The starting design was a 71-residue minibinder modelled against the sulfurtransferase complex subunit TusD from an unclassified member of the Halieaceae. All structures and binding outcomes described here were computed rather than measured.

Target sequence: MKTLSLLIKNEPALTSGSVRFARATAATSTRVDCVFFFGKGVLHATGDNKQFWSSWARSTGARLVLCSASAETCGLLADDDFSVEGLGELIATGLNSHRVVSFG

Starting binder sequence: MSKETIKKLLAEKKEEIEENGYDNVDVSFTLKENAKGEPVVIVHIDGLSAEDQIELAKIILKIFEEIDEDD

This is the structural model for those sequences.
Amino acid sequence: MKTLSLLIKNEPALTSGSVRFARATAATSTRVDCVFFFGKGVLHATGDNKQFWSSWARSTGARLVLCSASAETCGLLADDDFSVEGLGELIATGLNSHRVVSFG
Amino acid sequence: MSKETIKKLLAEKKEEIEENGYDNVDVSFTLKENAKGEPVVIVHIDGLSAEDQIELAKIILKIFEEIDEDD
Repeated sequence: MKTLSLLIKNEPALTSGSVRFARATAATSTRVDCVFFFGKGVLHATGDNKQFWSSWARSTGARLVLCSASAETCGLLADDDFSVEGLGELIATGLNSHRVVSFG
Repeated sequence: MSKETIKKLLAEKKEEIEENGYDNVDVSFTLKENAKGEPVVIVHIDGLSAEDQIELAKIILKIFEEIDEDD
């Protein structure tokens, strides 16, 4: 089975396509393993987008990961749905992934 | 599918996307290998058009299906 990861590098207003892409995977056999949020992308973990990502991840089994440096800059902490990881985790994911879609 | 065949497919799909005129969205592809030597397809999407991004999502997922169906 091929693994798919999403990279989201900018604020929700500039990367709303990531939410639409994630929804579109439900109509296919493609499943997202992990969503990585970087820079202002970590703001997806706030407001209405947080509720979407949390619900979507629970239903799909995907991991939601905030870049630790970016989360710190934006005052965000890990919770039940979003983990916080360093750049090393992004690199490891790239080494183990087959498909990546990057928004930003 | 071989890395060379995937590269040709991605080039053809990029030309089709450019011809279809997704004016406010930029799409590009990168082809790499993972630690196991397997092909990794990276799709870069940059831009603001939400309506085009729904259609682009469908196109991208279909590309992944085409690559995966060839075993």

The binder's second strand ran alongside the target's C-terminal strand, with binder Val41, Val43 and Ile45 forming backbone hydrogen bonds to target His98, Val100, Ser102 and Gly104. The binder's second helix rested Ala57, Ile60 and Leu61 against target Phe21, and Phe64 against target Leu4, Arg99 and Val101. Each design was compared with its parent, the best design up to that point.

## Design 1: V43N

V43N was predicted to impair binding severely. In the parent, binder Val43 paired with the backbone of target Val100 and Ser102 and leaned on Val101. The mutant could not be placed reliably, so its contacts were unknown, but a polar amide probably suited this hydrophobic strand position poorly.

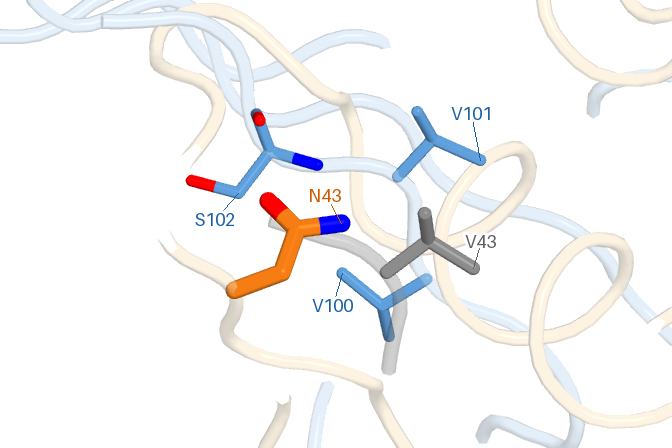
V43N laid onto the parent's pose, with the old side chain gray, the new one orange, and target Val100, Val101 and Ser102 blue. Only one of the repeated predictions is pictured each time, with dashes for its possible hydrogen bonds; the discussion ignores those that don't recur across predictions.

## Design 2: H44T+F64W

Together, H44T+F64W were predicted to impair binding greatly. Binder His44 had only grazed target Ser102, whereas Phe64 had nestled against target Leu4, Arg99 and Val101. No dependable model of the new complex emerged. Tryptophan may have been too bulky, although the two mutations were not tested separately.

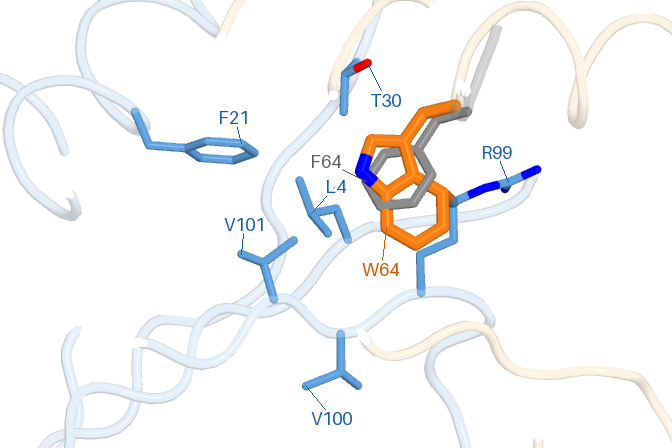
F64W among target Leu4, Phe21, Thr30, Arg99, Val100 and Val101.

## Design 3: P39G

P39G left predicted binding essentially unchanged and was not kept. Pro39, on the binder's second strand, had lightly touched target His98 and Arg99. Glycine made a backbone hydrogen bond to that arginine, and binder Asp71 gained a salt bridge to target Lys2, while binder Val40 left target Ser97.

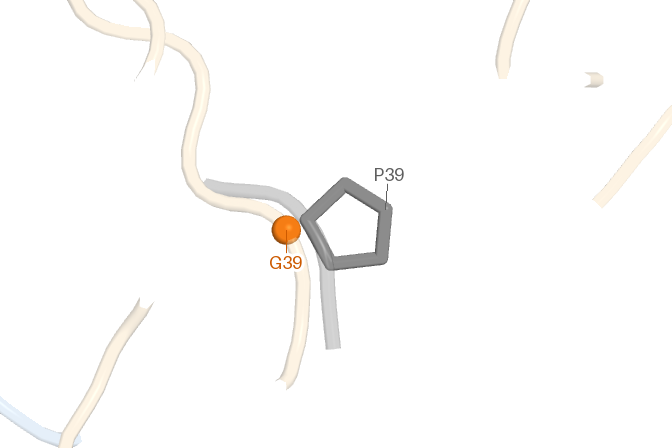
P39G, with no target residue near enough to be drawn.

## Design 4: Q53N

Q53N had no appreciable effect on predicted binding, and the parent stood. Gln53, in the binder's second helix, had hydrogen-bonded to the backbone of target Gly17. The shorter asparagine scarcely reached target Gly17 and Arg20, suggesting that the bond contributed little.

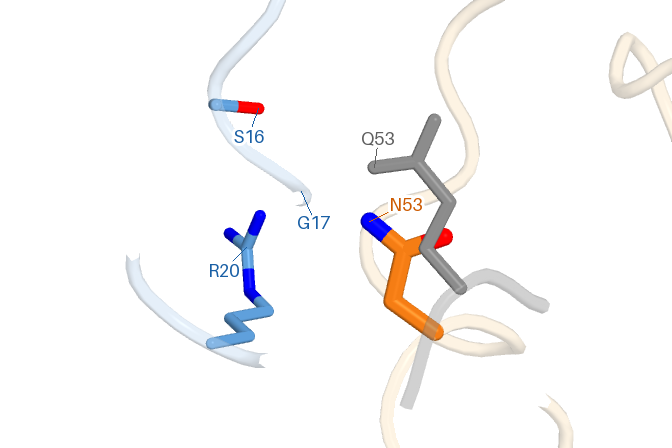
Q53N beside target Ser16, Gly17 and Arg20.

## Design 5: L61F

The helix mutation L61F was predicted to impair binding. Binder Leu61 had fitted among target Phe21, Ala24, Thr25, Thr28 and Thr30, of which phenylalanine retained only Phe21 and Thr25. A flat, rigid ring apparently followed this surface less well than a branched aliphatic chain.

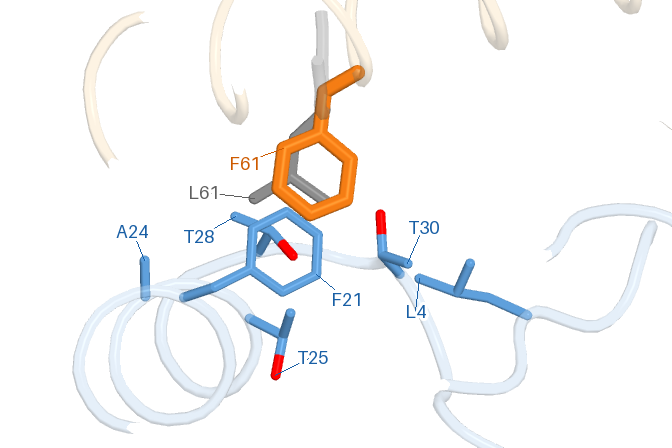
L61F with target Leu4, Phe21, Ala24, Thr25, Thr28 and Thr30.

## Design 6: E38Q

With E38Q, predicted binding stayed about level, and the mutation was not adopted. Like the glutamate it replaced on the binder strand, glutamine lay against target His98 and hydrogen-bonded to it. The negative charge therefore seemed dispensable.

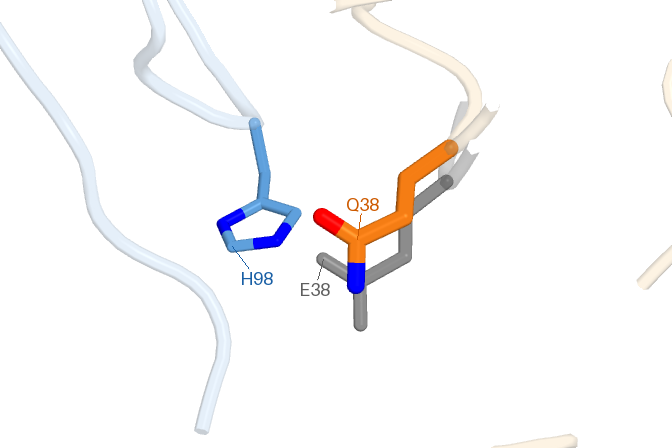
E38Q next to target His98.

## Design 7: D68Y

D68Y, late in the binder's second helix, was predicted to impair binding. Aspartate had touched target Lys2 and formed a salt bridge with target Arg99. Tyrosine instead lay against target His98 and Arg99, bonding to the histidine's backbone, while binder Leu61 lost target Ala24 and Thr25. Replacing the compact aspartate may have disturbed how the helix sat.

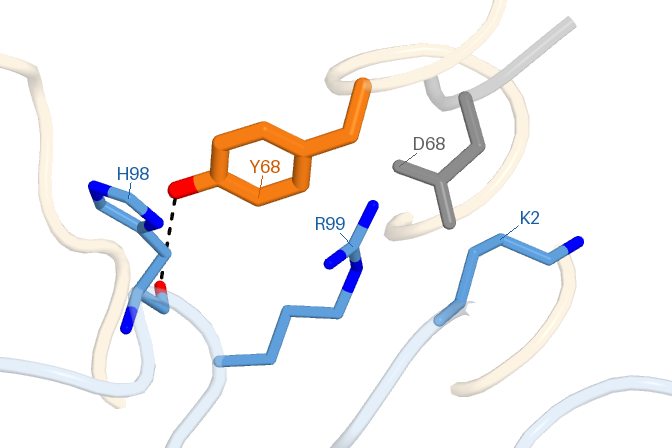
D68Y near target Lys2, His98 and Arg99.

## Design 8: I45V+A50G

The pair I45V+A50G was predicted to improve binding and became the parent. Binder Val45 kept the backbone bonds to target Ser102 and Gly104 and the contact with Phe103, but no longer reached Val101. In the binder loop, Gly50 gave up alanine's faint contact with target Arg20, and farther away binder Asp71 gained a salt bridge to target Lys2. These contacts did not clearly explain the gain, and neither mutation could be credited alone.

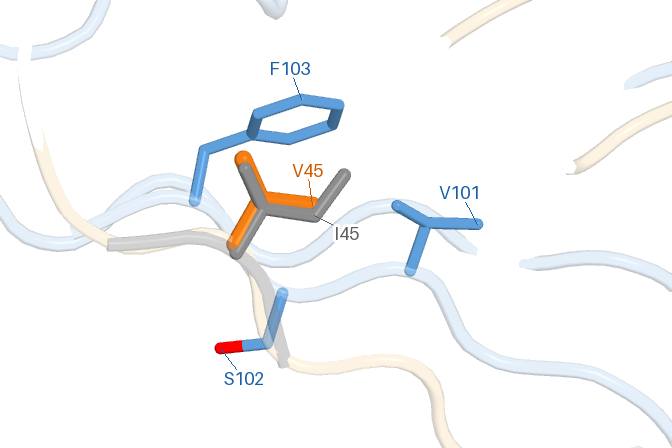
I45V alongside target Val101, Ser102 and Phe103.

## Design 9: E38M+V45A

E38M+V45A was predicted to impair binding sharply. Binder Met38 lost the hydrogen bond and steady contact with target His98, while binder Ala45 still touched target Phe103 but lost the backbone bond to Gly104. The parent's backbone bond from binder Pro39 to target Arg99 also disappeared. The strand seemed to loosen at both ends, though each mutation's share was unresolved.

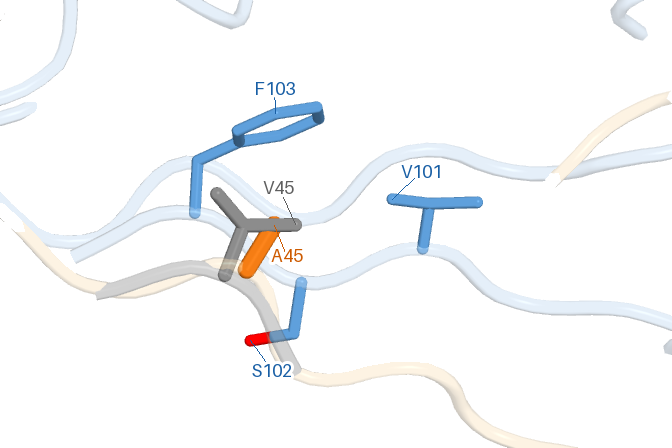
V45A alongside target Val101, Ser102 and Phe103.

## Design 10: L48D

The loop mutation L48D was predicted to improve binding and was carried forward. Binder Leu48 had simply rested on target Leu14. Aspartate preserved that contact and added hydrogen bonds to the backbone of target Thr15 and Ser16 and to the serine side chain. Carboxylates suit the free backbone amides at the start of a helix, which plausibly outweighed losing the bond from binder Gln53 to target Gly17.

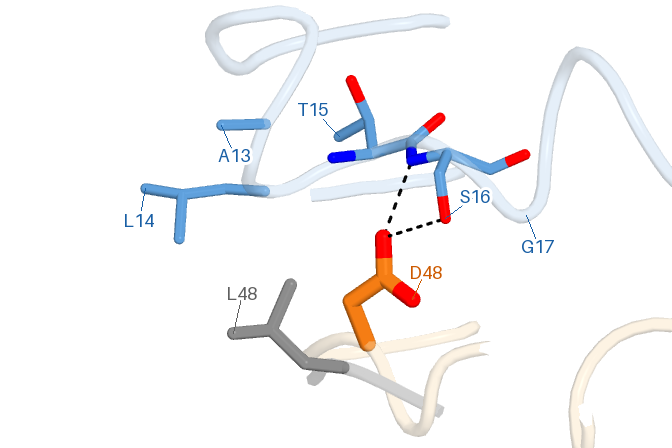
L48D with target Ala13, Leu14, Thr15, Ser16 and Gly17.

## Design 11: V43T+E51Q

In combination, V43T+E51Q were predicted to impair binding. Binder Thr43 retained valine's backbone bonds and its contact with target Val101, while Gln51, in the binder helix, lost a marginal contact with target Arg20. A hydroxyl in hydrophobic surroundings or the removal of a charge near arginine could have been responsible.

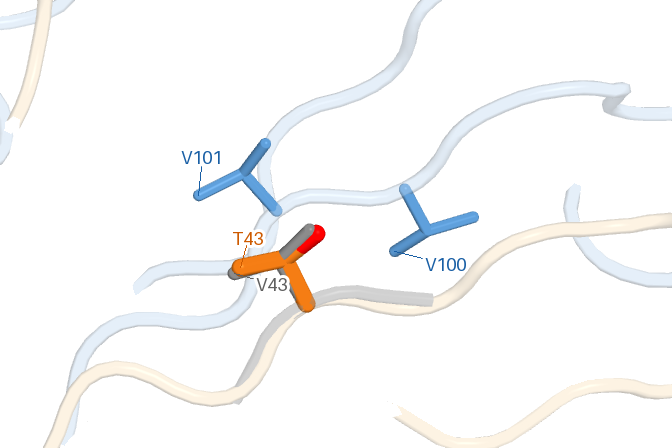
V43T beside target Val100 and Val101.

## Design 12: E38R

E38R was predicted to impair binding substantially. Arginine still lay against target His98 but made no hydrogen bond to it, and binder Pro39 and Val41 lost their respective bond and packing with target Arg99. Since glutamine had been tolerated, the position appeared to need a side chain able to bond with the histidine.

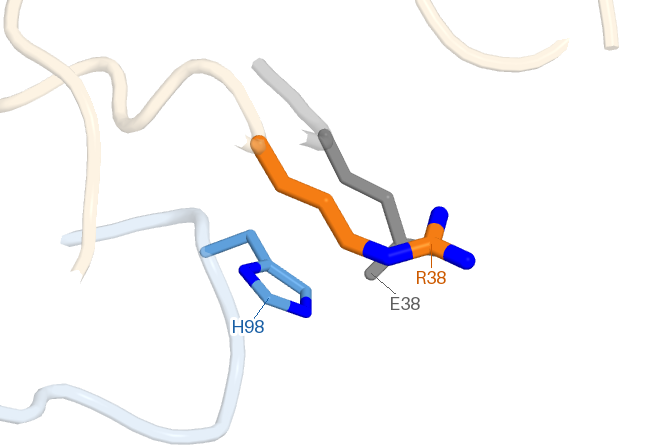
E38R next to target His98.

## Design 13: D68T

A large impairment of binding was predicted for D68T. Threonine touched target Lys2 but could not form aspartate's salt bridge to target Arg99, which also lost its interactions with binder Pro39 and Val41. Binder Asp71 took over the salt bridge, evidently without compensating. Aspartate at binder position 68 may have held the arginine where the strand could engage it.

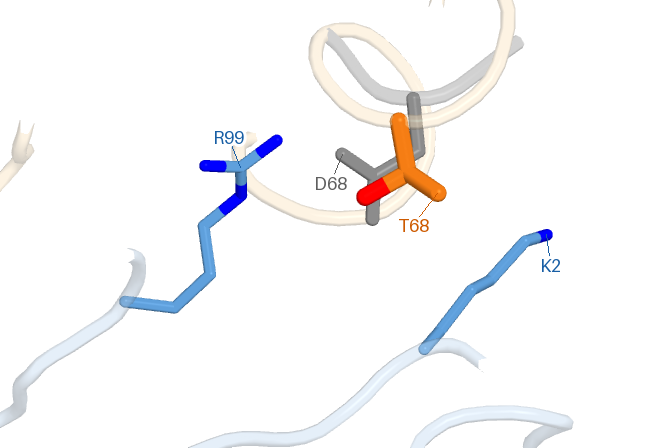
D68T near target Lys2 and Arg99.

## Design 14: I54E

I54E, in the binder's second helix, was predicted to improve binding and entered the parent. Isoleucine had pressed against target Arg20, whereas glutamate only brushed it. The contacts thus did not account for the gain, although longer-range attraction to the arginine was one possibility.

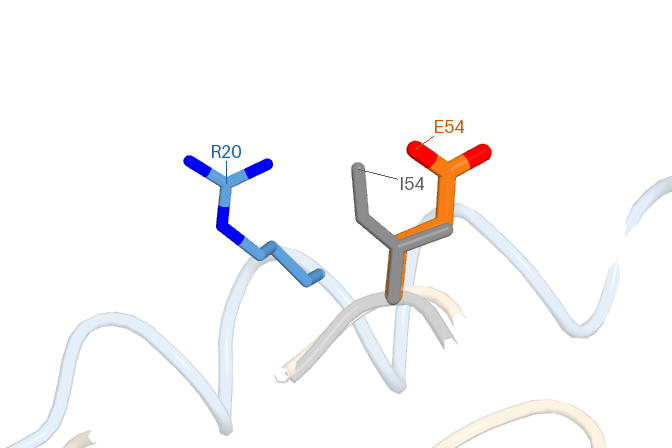
I54E beside target Arg20.

## Design 15: D68E

D68E was predicted to impair binding severely. Glutamate maintained the salt bridge to target Arg99 and lay against both it and target Lys2. However, binder Pro39 and Val41 again lost their interactions with the arginine, and binder Asp48 left target Leu14. Charge alone was insufficient, and the extra methylene probably altered the geometry around the arginine.

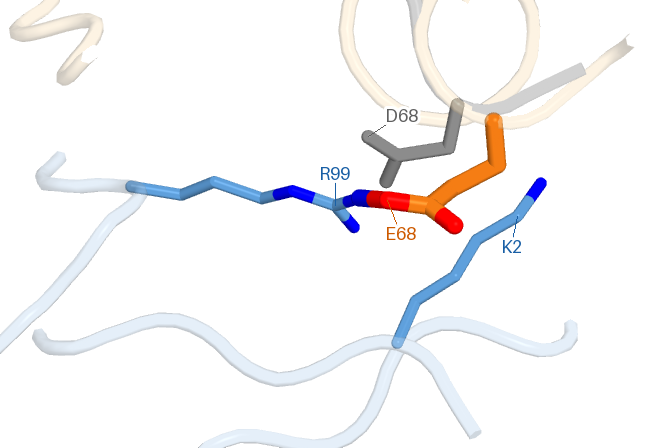
D68E near target Lys2 and Arg99.

## Design 16: I42M

Impaired binding was predicted for I42M. Both binder side chains rested on target Val100, so the contacts offered no explanation. The β-branched isoleucine may have supported the strand better than flexible methionine.

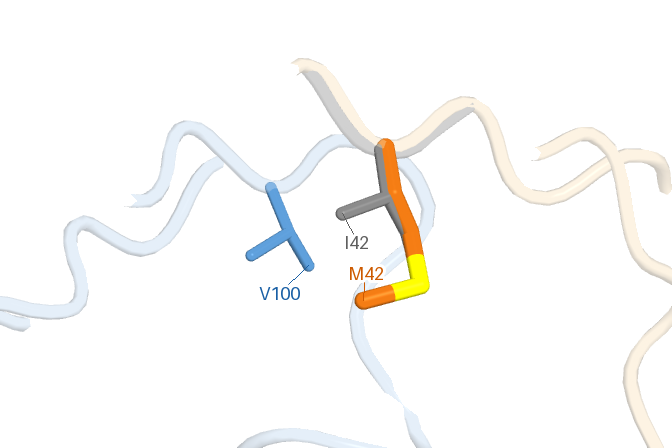
I42M against target Val100.

## Design 17: G47E

G47E, in the binder loop, was predicted to impair binding. Glycine had skimmed target Leu14 and Gly104. Glutamate settled against that leucine, and binder Val40 regained target Ser97, so the contacts did not explain the decline. The loop may have depended on glycine's conformational freedom.

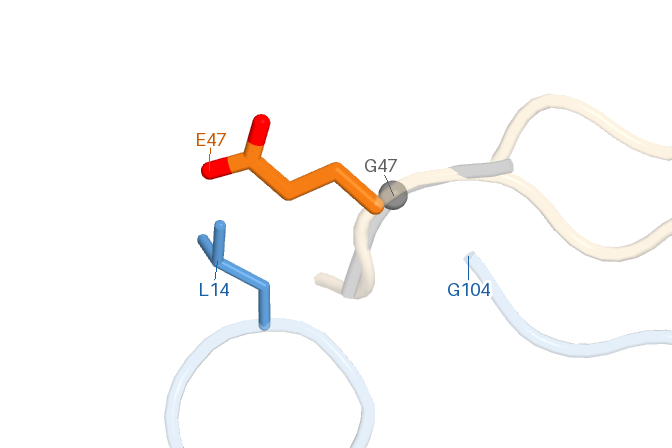
G47E with target Leu14 and Gly104.

## The final design

The best design carried I45V+L48D+A50G+I54E and was predicted, with a confidently modelled interface, to bind far better than the starting design.

Final binder sequence: MSKETIKKLLAEKKEEIEENGYDNVDVSFTLKENAKGEPVVIVHVDGDSGEDQEELAKIILKIFEEIDEDD

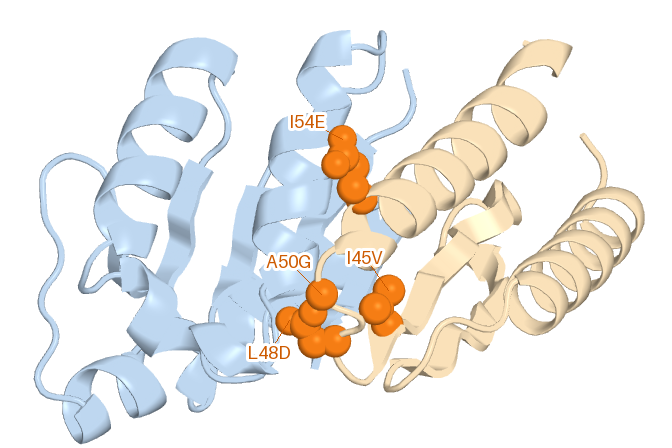
The final complex, with the target pale blue, the binder pale orange and the side chains that differ from the start as orange spheres.

The predictions favored a binder strand paired with the target's C-terminal strand through positions 41, 43 and 45, with β-branched hydrophobic residues there and at 42. Glutamate or glutamine at binder position 38 supplied the hydrogen bond to target His98. In the binder loop, they favored glycine at 47 and an aspartate at 48 that bonded to target Ser16. Binder Gly50, whose backbone bonded to target Arg20 in the final model, was never tested apart from Val45.

On the binder helix, the favored arrangement placed Ala57, Ile60 and Leu61 over target Phe21, Phe64 against target Leu4 and Val101, glutamate at 54 near target Arg20, and specifically aspartate at 68 for target Arg99. The predictions argued against an aromatic ring at binder position 61, arginine at 38, methionine at 42, glutamate at 47 and polar residues at 43. Tryptophan at 64, methionine at 38 and alanine at 45 were also suspect, though each was seen only alongside another mutation.